# Mutating a minibinder against a DUF1934 domain-containing protein

The target is a DUF1934 domain-containing protein: MYLKYLLLSSNQNIEPSFESDYLKYTEETEGEFIVIKYKDLENNEASLRVSNNEAQIIFNGNKMDLALKRKVSNTFYFGEIKITFDCFLTSIVVKNKIIELNYDLLQNDTIIVSNIARFEFYKEKGGQLK

The starting minibinder is: NERFENASPFQQYLVRLAARALKFFLAEAQRLRDAGDEELEDELERTLEQAREQARAGLRWLYGEDVDPDVAARN

This is the structural model for those sequences.
Amino acid sequence: MYLKYLLLSSNQNIEPSFESDYLKYTEETEGEFIVIKYKDLENNEASLRVSNNEAQIIFNGNKMDLALKRKVSNTFYFGEIKITFDCFLTSIVVKNKIIELNYDLLQNDTIIVSNIARFEFYKEKGGQLK
Amino acid sequence: NERFENASPFQQYLVRLAARALKFFLAEAQRLRDAGDEELEDELERTLEQAREQARAGLRWLYGEDVDPDVAARN
């Protein structure tokens, strides 16, 4: 059981997207949430927690909170650096083999970039979507 | 620089987004000055200073240099 995650940006000429390798994962249900846990390529704990109206992505000691049609301020830390954006989740898509989150990153109510965070689920490495 | 070599793809992405935000708000400020040579509104000035701070910190972390973020953002 493997996932790939992809980050796709609205302007790939300026904001290049990226794609993971196949990563082992576990899936749980917590009330209305689907909870996906995995380790990234640097062996850090990561997770996706998603419902019909909100989501949380945890990666490398950071978290991004997202709420459908509502701004949520997120601060990202690495070293002594912090970078803050407001995040506005525009859609959540939960399908059998795909979870997609569409969200905007804003500063001063200005959209800086629109992203798609996409999680694809596979039975086998290099296989078809599960 | 060692910091650049150790940056994850997501960390690099965030630094580039900080620089993009600064570039956007510098252009907005210039447009307003060209239109009326007015002092910027307080909120835009705060946004510019925050964007400068984030871009300067990210560029220093990524390249190991303290570059002028306004100059870097225009390139």
């Amino acid at each position: 059981m493997y996932l790939k995650y992809l980050l796709l940006s609205s302007n790939q000429n300026i904001e290049p997207s990226f794609e993971s390798d196949y990563l082992k994962y576990t899936e749980e249900t917590e009330g209305e949430f689907i909870v996906i846990k995995y380790k990234d390529l640097e062996n850090n704990e990561a997770s996706l927690r998603v419902s019909n109206n909100e989501a949380q992505i945890i990666f490398n000691g950071n978290k991004m909170d997202l709420a459908l049609k509502r701004k949520v301020s997120n601060t990202f830390y690495f070293g002594e650096i912090k970078i803050t954006f407001d995040c506005f989740l525009t859609s959540i898509v939960v399908k059998n083999k795909i979870i997609e989150l569409n969200y905007d990153l804003l500063q001063n109510d200005t959209i800086i970039v629109s992203n798609i965070a996409r999680f694809e689920f596979y039975k086998e490495k290099g296989g078809q979507l599960k | 620089n060692e910091r650049f070599e150790n940056a994850s793809p997501f960390q690099q992405y965030l630094v580039r987004l900080a620089a993009r935000a600064l570039k956007f708000f510098l252009a907005e400020a210039q447009r307003l000055r060209d239109a009326g040579d007015e002092e910027l509104e307080d909120e835009l000035e705060r946004t510019l200073e925050q964007a400068r701070e984030q871009a300067r910190a990210g560029l220093r972390w990524l390249y190991g240099e303290d570059v002028d973020p306004d100059v870097a953002a225009r390139n």

Every structure and binding outcome here is a computer prediction, and none has been measured.

## L17F, A18F and R20K

Which direction does predicted binding move with L17F, A18F and R20K? Downward. In the binder's second helix, Leu17 rests against target Phe85, Leu105 and Val113, Ala18 grazes target Ile83 and Phe85, and Arg20 hydrogen-bonds to the backbone of target Ile112. The candidate cannot be placed reliably on the target. Crowding by the new rings or loss of the arginine could be responsible. The starting design remains the incumbent, the best so far.

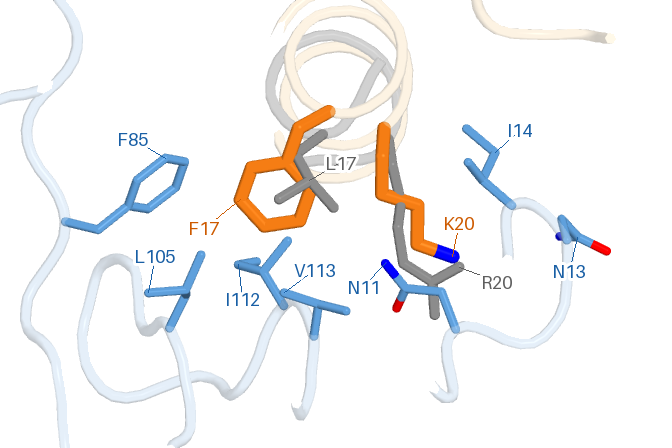
L17F and R20K near target Phe85, Leu105, Ile112 and Val113, with old side chains gray, new ones orange and target residues blue. These views use one predicted model apiece and draw its polar contacts as dashes; the discussion ignores those that don't recur across predictions.

## Q11L and R16I

What is the expected outcome of Q11L and R16I? Probably diminished binding. In the second helix, binder Gln11 lies against target Phe78, while binder Arg16 has no lasting partner on the target. Both polar side chains become hydrophobic, but the candidate has no dependable bound structure, so contacts cannot explain the decline.

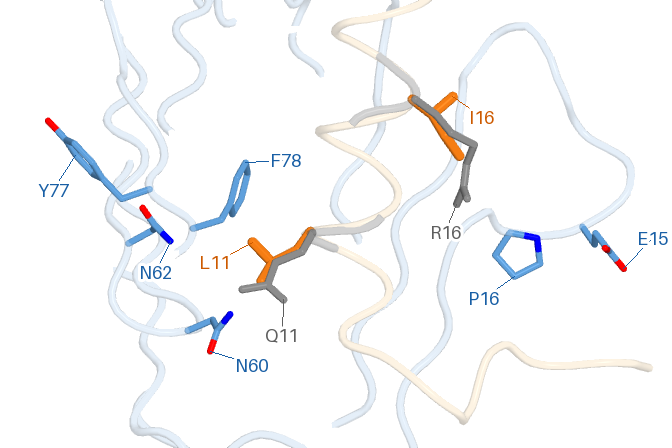
Q11L and R16I with target Asn60, Asn62, Tyr77 and Phe78.

## F25H

Does F25H make this a better or a worse binder? A better one, by prediction. Binder Phe25, farther along the second helix, touches target Gln107, Asn108, Thr110 and Ile112. Histidine concentrates on Gln107 and hydrogen-bonds to it, suggesting that a polar ring suits this largely polar patch. Elsewhere, binder Gln54 moves its hydrogen bond from the backbone of target Thr84 to that of Lys82. F25H is carried forward.

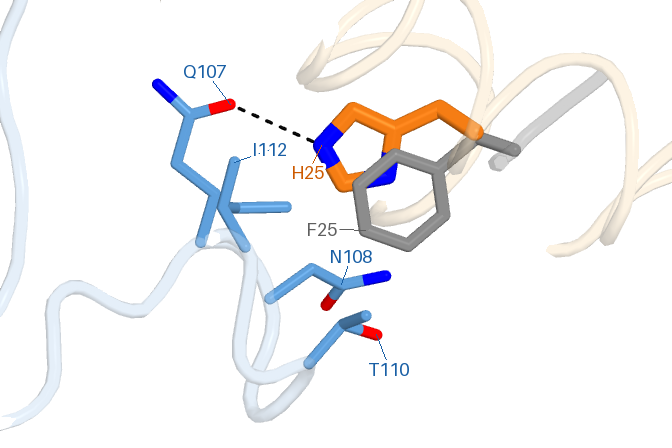
F25H beside target Gln107, Asn108, Thr110 and Ile112.

## A57G and G58F

If we make A57G and G58F, do we lose affinity? No, we are predicted to gain it. In the binder's third helix, Ala57 meets target Glu80 and Ile81, whereas glycine only brushes Ile81. Next door, binder Gly58 hardly reaches the target, but phenylalanine settles against its Phe78 and Ile81. That hydrophobic packing plausibly outweighs a lost salt bridge from binder Arg60 to target Glu80, though neither mutation is tested alone. Both join the incumbent.

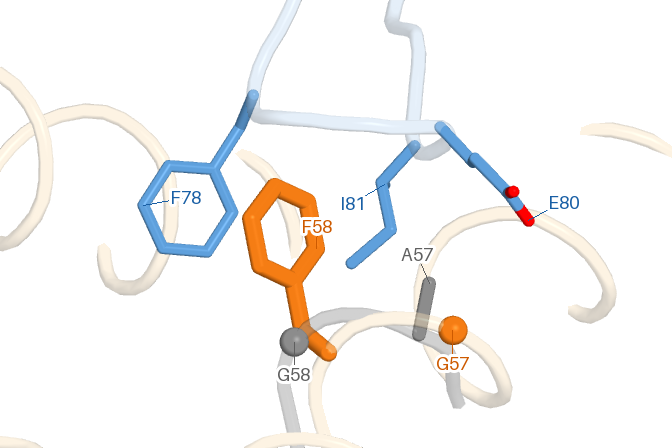
A57G and G58F beside target Phe78, Glu80 and Ile81.

## R20L

Which way does modelled binding move with R20L? Sharply downward. Binder Arg20 both leans on target Ile112 and hydrogen-bonds to its backbone. Leucine keeps the contact, but its side chain cannot make the bond. The binder shifts, and its Leu17 and Ala21 leave target Val113 and Ile112, respectively. The arginine seems to hold the helix in register along this strand, and it stays.

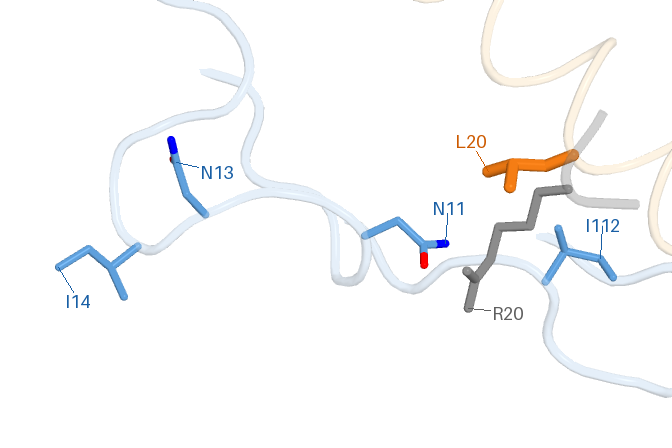
R20L with target Asn11, Asn13, Ile14 and Ile112.

## S8Y

What should we expect from S8Y? Probably much weaker binding. Binder Ser8 sits in the loop before the second helix, just within reach of target Glu42. With tyrosine, no convincing placement of the binder emerges. The ring may be too bulky here, although the contacts do not establish that. Serine is retained.

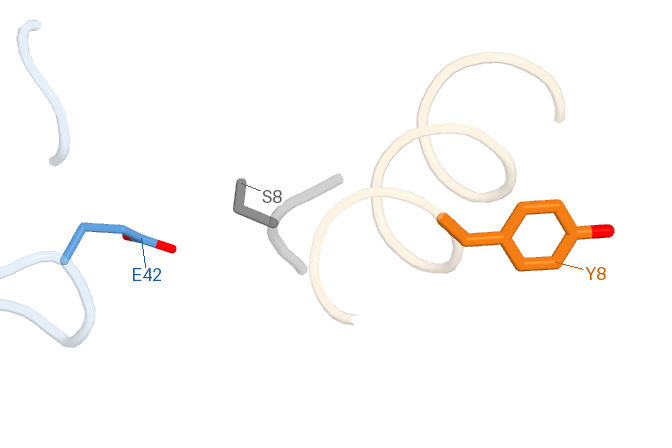
S8Y laid onto the earlier design's pose, near target Glu42.

## Y13F, Q54M and G57S

Would you judge the binder better or worse with Y13F, Q54M and G57S? Far worse, in the prediction. Binder Tyr13 contacts target Leu7 and hydrogen-bonds to Asn115, while binder Gln54 meets target Ile83 and binder Gly57 skims target Ile81. Phenylalanine lacks the tyrosine's hydroxyl, making that bond a suspect. With simultaneous mutations and no trustworthy complex, however, we cannot assign blame. None is kept.

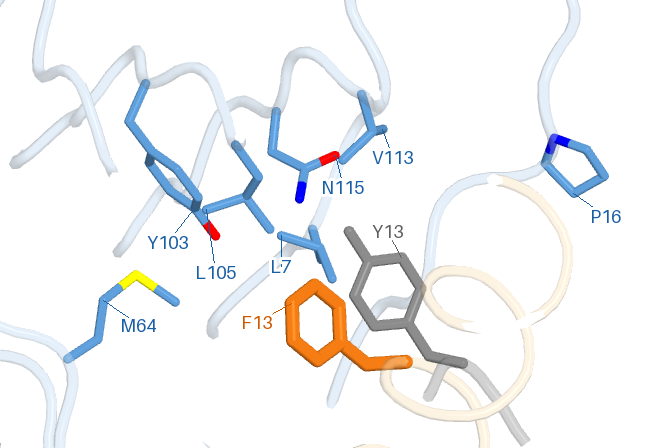
Y13F among target Leu7, Tyr103, Leu105 and Asn115.

## E43D

Does E43D cost us affinity? No, predicted affinity is about the same. Binder Glu43, in the third helix, only grazes Asn108 in a target loop, and aspartate does likewise. Shortening a peripheral side chain while preserving its charge appears to matter little. The incumbent keeps Glu43.

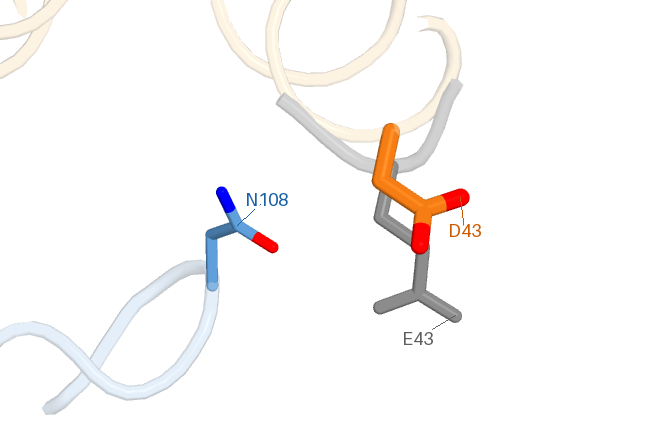
E43D near target Asn108.

## F10E

Where does F10E send computed binding? Downward. Binder Phe10, early in the second helix, nestles against target Phe59 and Asn62. Glutamate touches target Phe18 and Phe59 and even hydrogen-bonds to Tyr5, while binder Ala21 loses target Ile112. A new bond may not repay the cost of drawing a charge out of water and into aromatic surroundings. Phe10 stays.

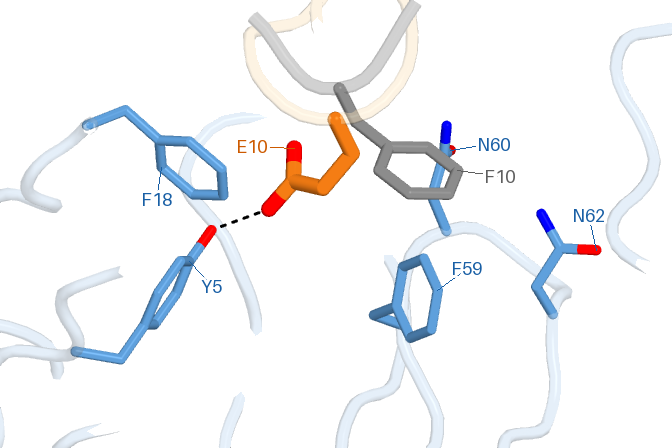
F10E with target Tyr5, Phe18, Phe59 and Asn62.

## Q54E

What is the expected result of Q54E? Probably improved binding. Like the glutamine it replaces, binder Glu54 lies against target Ile83, but it also restores the hydrogen bond to the Thr84 backbone. Binder Phe58 gains contact with target Ile83, and binder Trp61 with target Ile81. A carboxylate is a strong hydrogen-bond acceptor and may seat the third helix more snugly on this strand. This candidate becomes the incumbent.

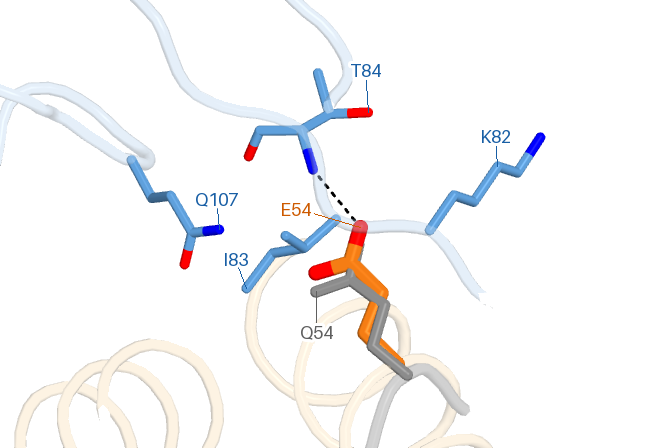
Q54E beside target Lys82, Ile83, Thr84 and Gln107.

## F24L, L40G and A55F

Do F24L, L40G and A55F give a better or a worse binder? A better one, as modelled. Leucine at binder position 24 touches target Ile112, just as phenylalanine does. Binder positions 40 and 55, in the third helix, make no persistent target contact before or after. What changes is that binder Glu54 adds a hydrogen bond to target Gln107. An indirect adjustment of the helices is possible, but no single mutation can be credited. All three go forward.

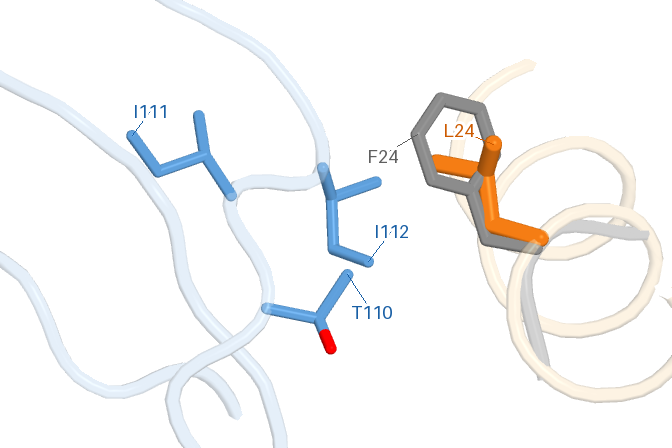
F24L beside target Thr110, Ile111 and Ile112.

## E54T and F58L

If we make E54T and F58L, do we lose affinity? Yes, predicted affinity falls. Binder Thr54 still meets target Ile83 but lacks glutamate's hydrogen bonds to Thr84 and Gln107. Binder Leu58 reaches only target Ile81, where phenylalanine also covers Phe78 and Ile83. Both smaller side chains give something up, and either could explain the loss. The incumbent stands.

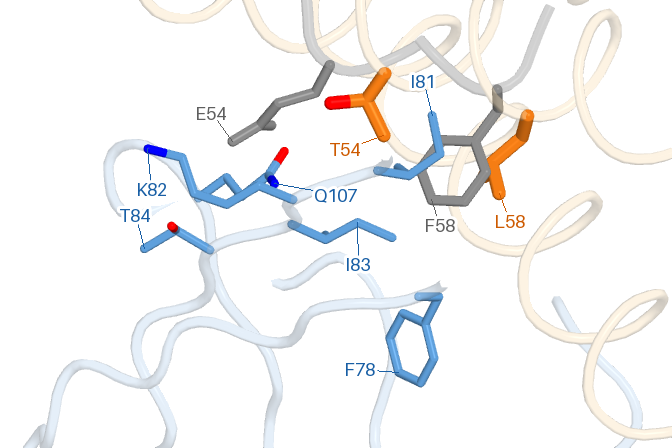
E54T and F58L with target Phe78, Ile81, Ile83, Thr84 and Gln107.

## L14Q and L17A

Which direction does predicted binding take with L14Q and L17A? Downward. Binder Leu14 rests on target Phe76, and glutamine touches both Phe76 and Phe59. Binder Ala17 keeps target Phe85 but falls short of Val113. The binder repositions, and its Tyr13 loses the bond to target Asn115. Together, the mutations probably leave too little hydrophobic bulk on this helix face, and both leucines stay.

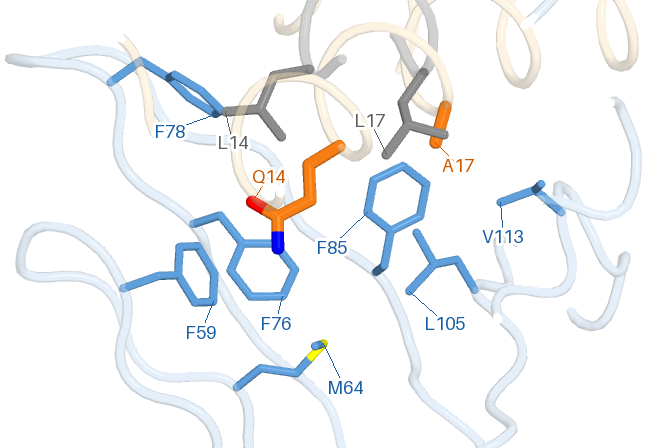
L14Q and L17A among target Phe59, Phe76, Phe85 and Val113.

## Q11M and T47V

What outcome is expected from Q11M and T47V? Probably unchanged binding. Binder Met11 takes over glutamine's contact with target Phe78, and binder Val47, in the third helix, takes over threonine's with target Asn108. Binder Phe58, meanwhile, loses touch with target Phe78. The more hydrophobic pair brings no evident net benefit and is not adopted.

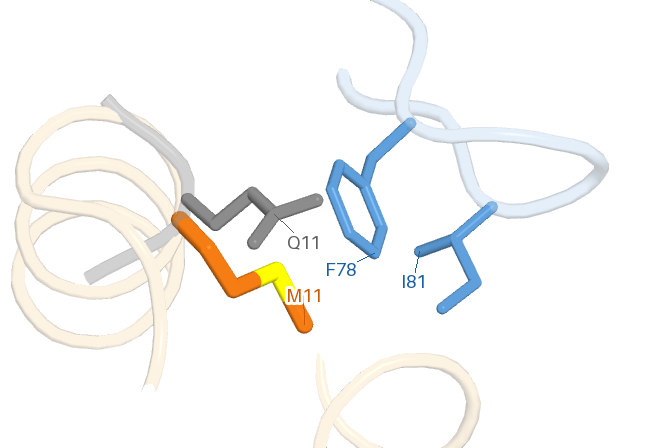
Q11M near target Phe78 and Ile81.

## P9I, Q11V and A51L

Is the binder better or worse after P9I, Q11V and A51L? It is predicted to be much worse. Each position keeps its target partner: 9 meets Phe18, 11 meets Phe78 and 51 grazes Gln107. Binder His25 switches its hydrogen bond to the backbone of target Gln107, and binder Phe58 loses target Ile83. These modest changes hardly explain so large a fall, though the beta-branched isoleucine and valine might unsettle the start of the second helix. The candidate is dropped.

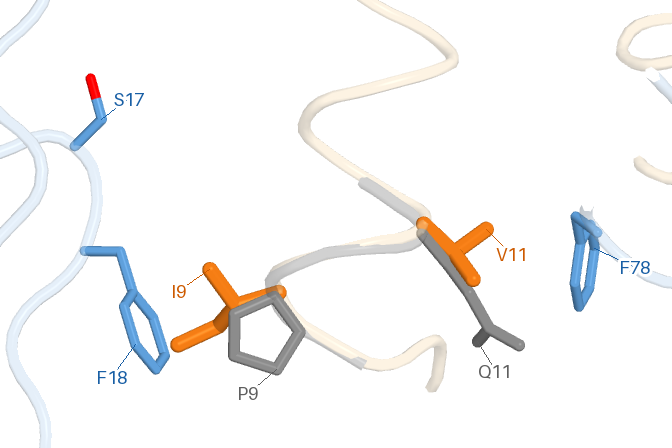
P9I and Q11V beside target Ser17, Phe18 and Phe78.

## L17V

Do we give up affinity with L17V? No, computed affinity roughly holds. Valine at binder position 17 preserves leucine's contacts with target Phe85 and Val113, although binder Phe10 slips off target Asn62. Unlike the earlier alanine, valine apparently remains large enough to span this hydrophobic patch. With no clear gain, the incumbent keeps Leu17.

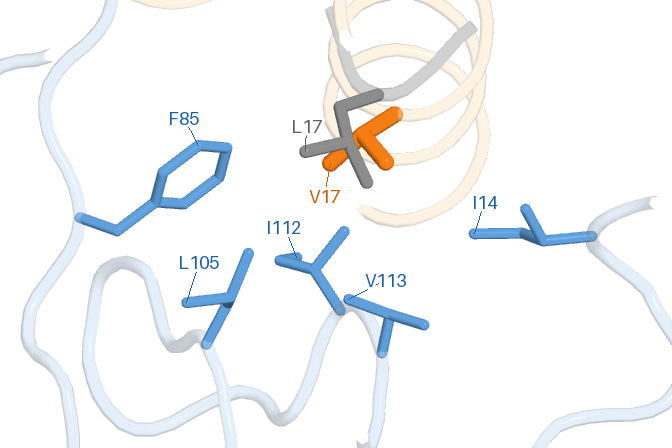
L17V among target Phe85, Leu105 and Val113.

## F10R

Which way does F10R move predicted binding? Downward. Binder Phe10 lies against target Phe59, Asn60 and Asn62. Arginine instead hydrogen-bonds to target Tyr5 and touches Phe18 and Phe59, much as glutamate does. Binder Leu14 also loses target Phe76, and binder Phe58 loses target Ile83. Since either charge fares worse, the site seems to prefer an uncharged, hydrophobic side chain. Phe10 remains.

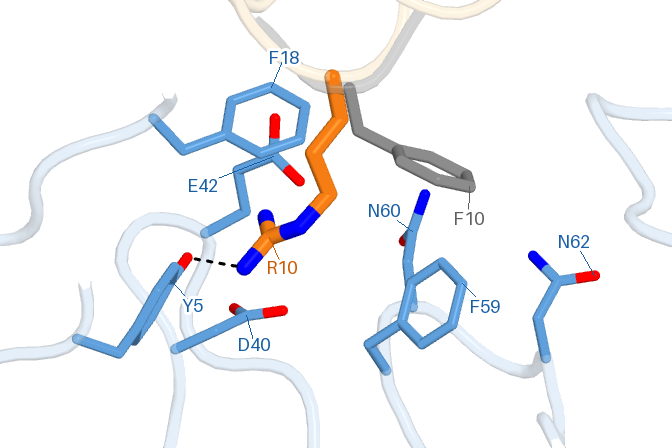
F10R with target Tyr5, Phe18, Phe59, Asn60 and Asn62.

## E54L

What is the expected effect of E54L? Probably weaker binding. Leucine at binder position 54 maintains contact with target Ile83 but cannot reproduce glutamate's hydrogen bonds to the Thr84 backbone and Gln107. Among other changes, binder Trp61 lets go of target Ile81. This isolated mutation suggests that position 54 contributes through its polar tip as well as through packing. Glu54 stays.

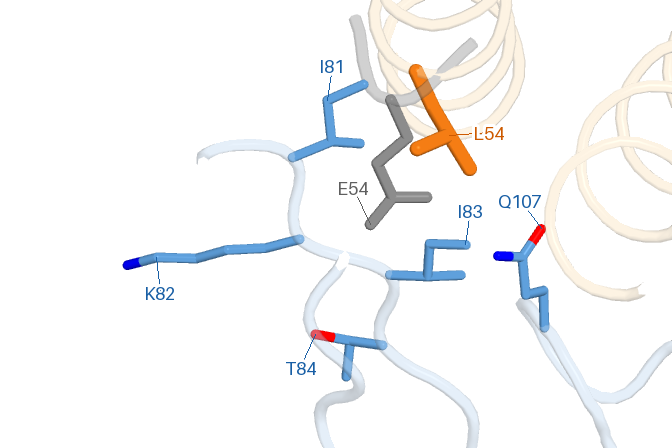
E54L beside target Ile81, Ile83, Thr84 and Gln107.

## The resulting design

Where does that leave us? The best design carries F24L, F25H, L40G, Q54E, A55F, A57G and G58F. It is predicted to bind far better than the start, with a confidently modelled interface.

Its sequence is: NERFENASPFQQYLVRLAARALKLHLAEAQRLRDAGDEEGEDELERTLEQAREEFRGFLRWLYGEDVDPDVAARN

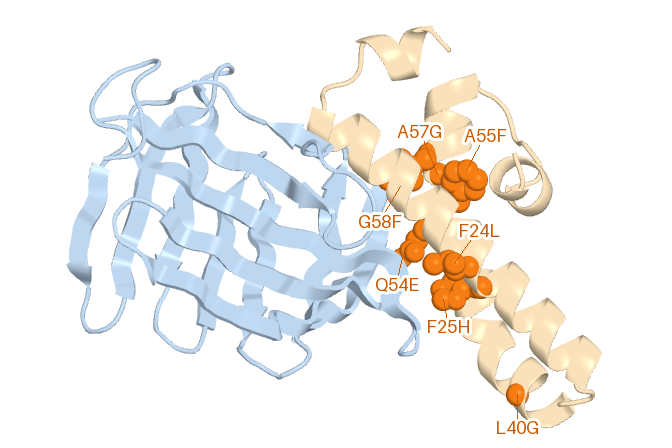
The whole final complex, with the target pale blue, the binder pale orange and side chains that differ from the start as orange spheres.

## What this target wants from a binder

The predictions favor two helices laying hydrophobic side chains across the target's strands. On the binder's second helix, that means phenylalanine at 10 against target Phe59, leucine at 14 against target Phe76, and leucine or valine at 17 against target Phe85 and Val113. Binder Ala21 and Leu24 cover target Ile112. On the third helix, aromatic rings at 58 and 61 cover target Phe78 and Ile81.

Around this packing, they favor well-placed hydrogen bonds: binder Arg20 to the backbone of target Ile112, binder His25 to target Gln107, and binder Glu54 to target Gln107 and the Thr84 backbone. Single mutations support each of these residues. Binder Tyr13 bonds to target Asn115, but its importance, like that of binder Leu14 and Phe58, is inferred only from combined mutations.

The predictions argue against a charge at binder position 10, leucine at 20 or 54, and tyrosine at loop position 8. They are more forgiving of a conservative change at the rim, such as E43D, and they discourage trading an anchoring hydrogen bond for hydrophobic contact alone.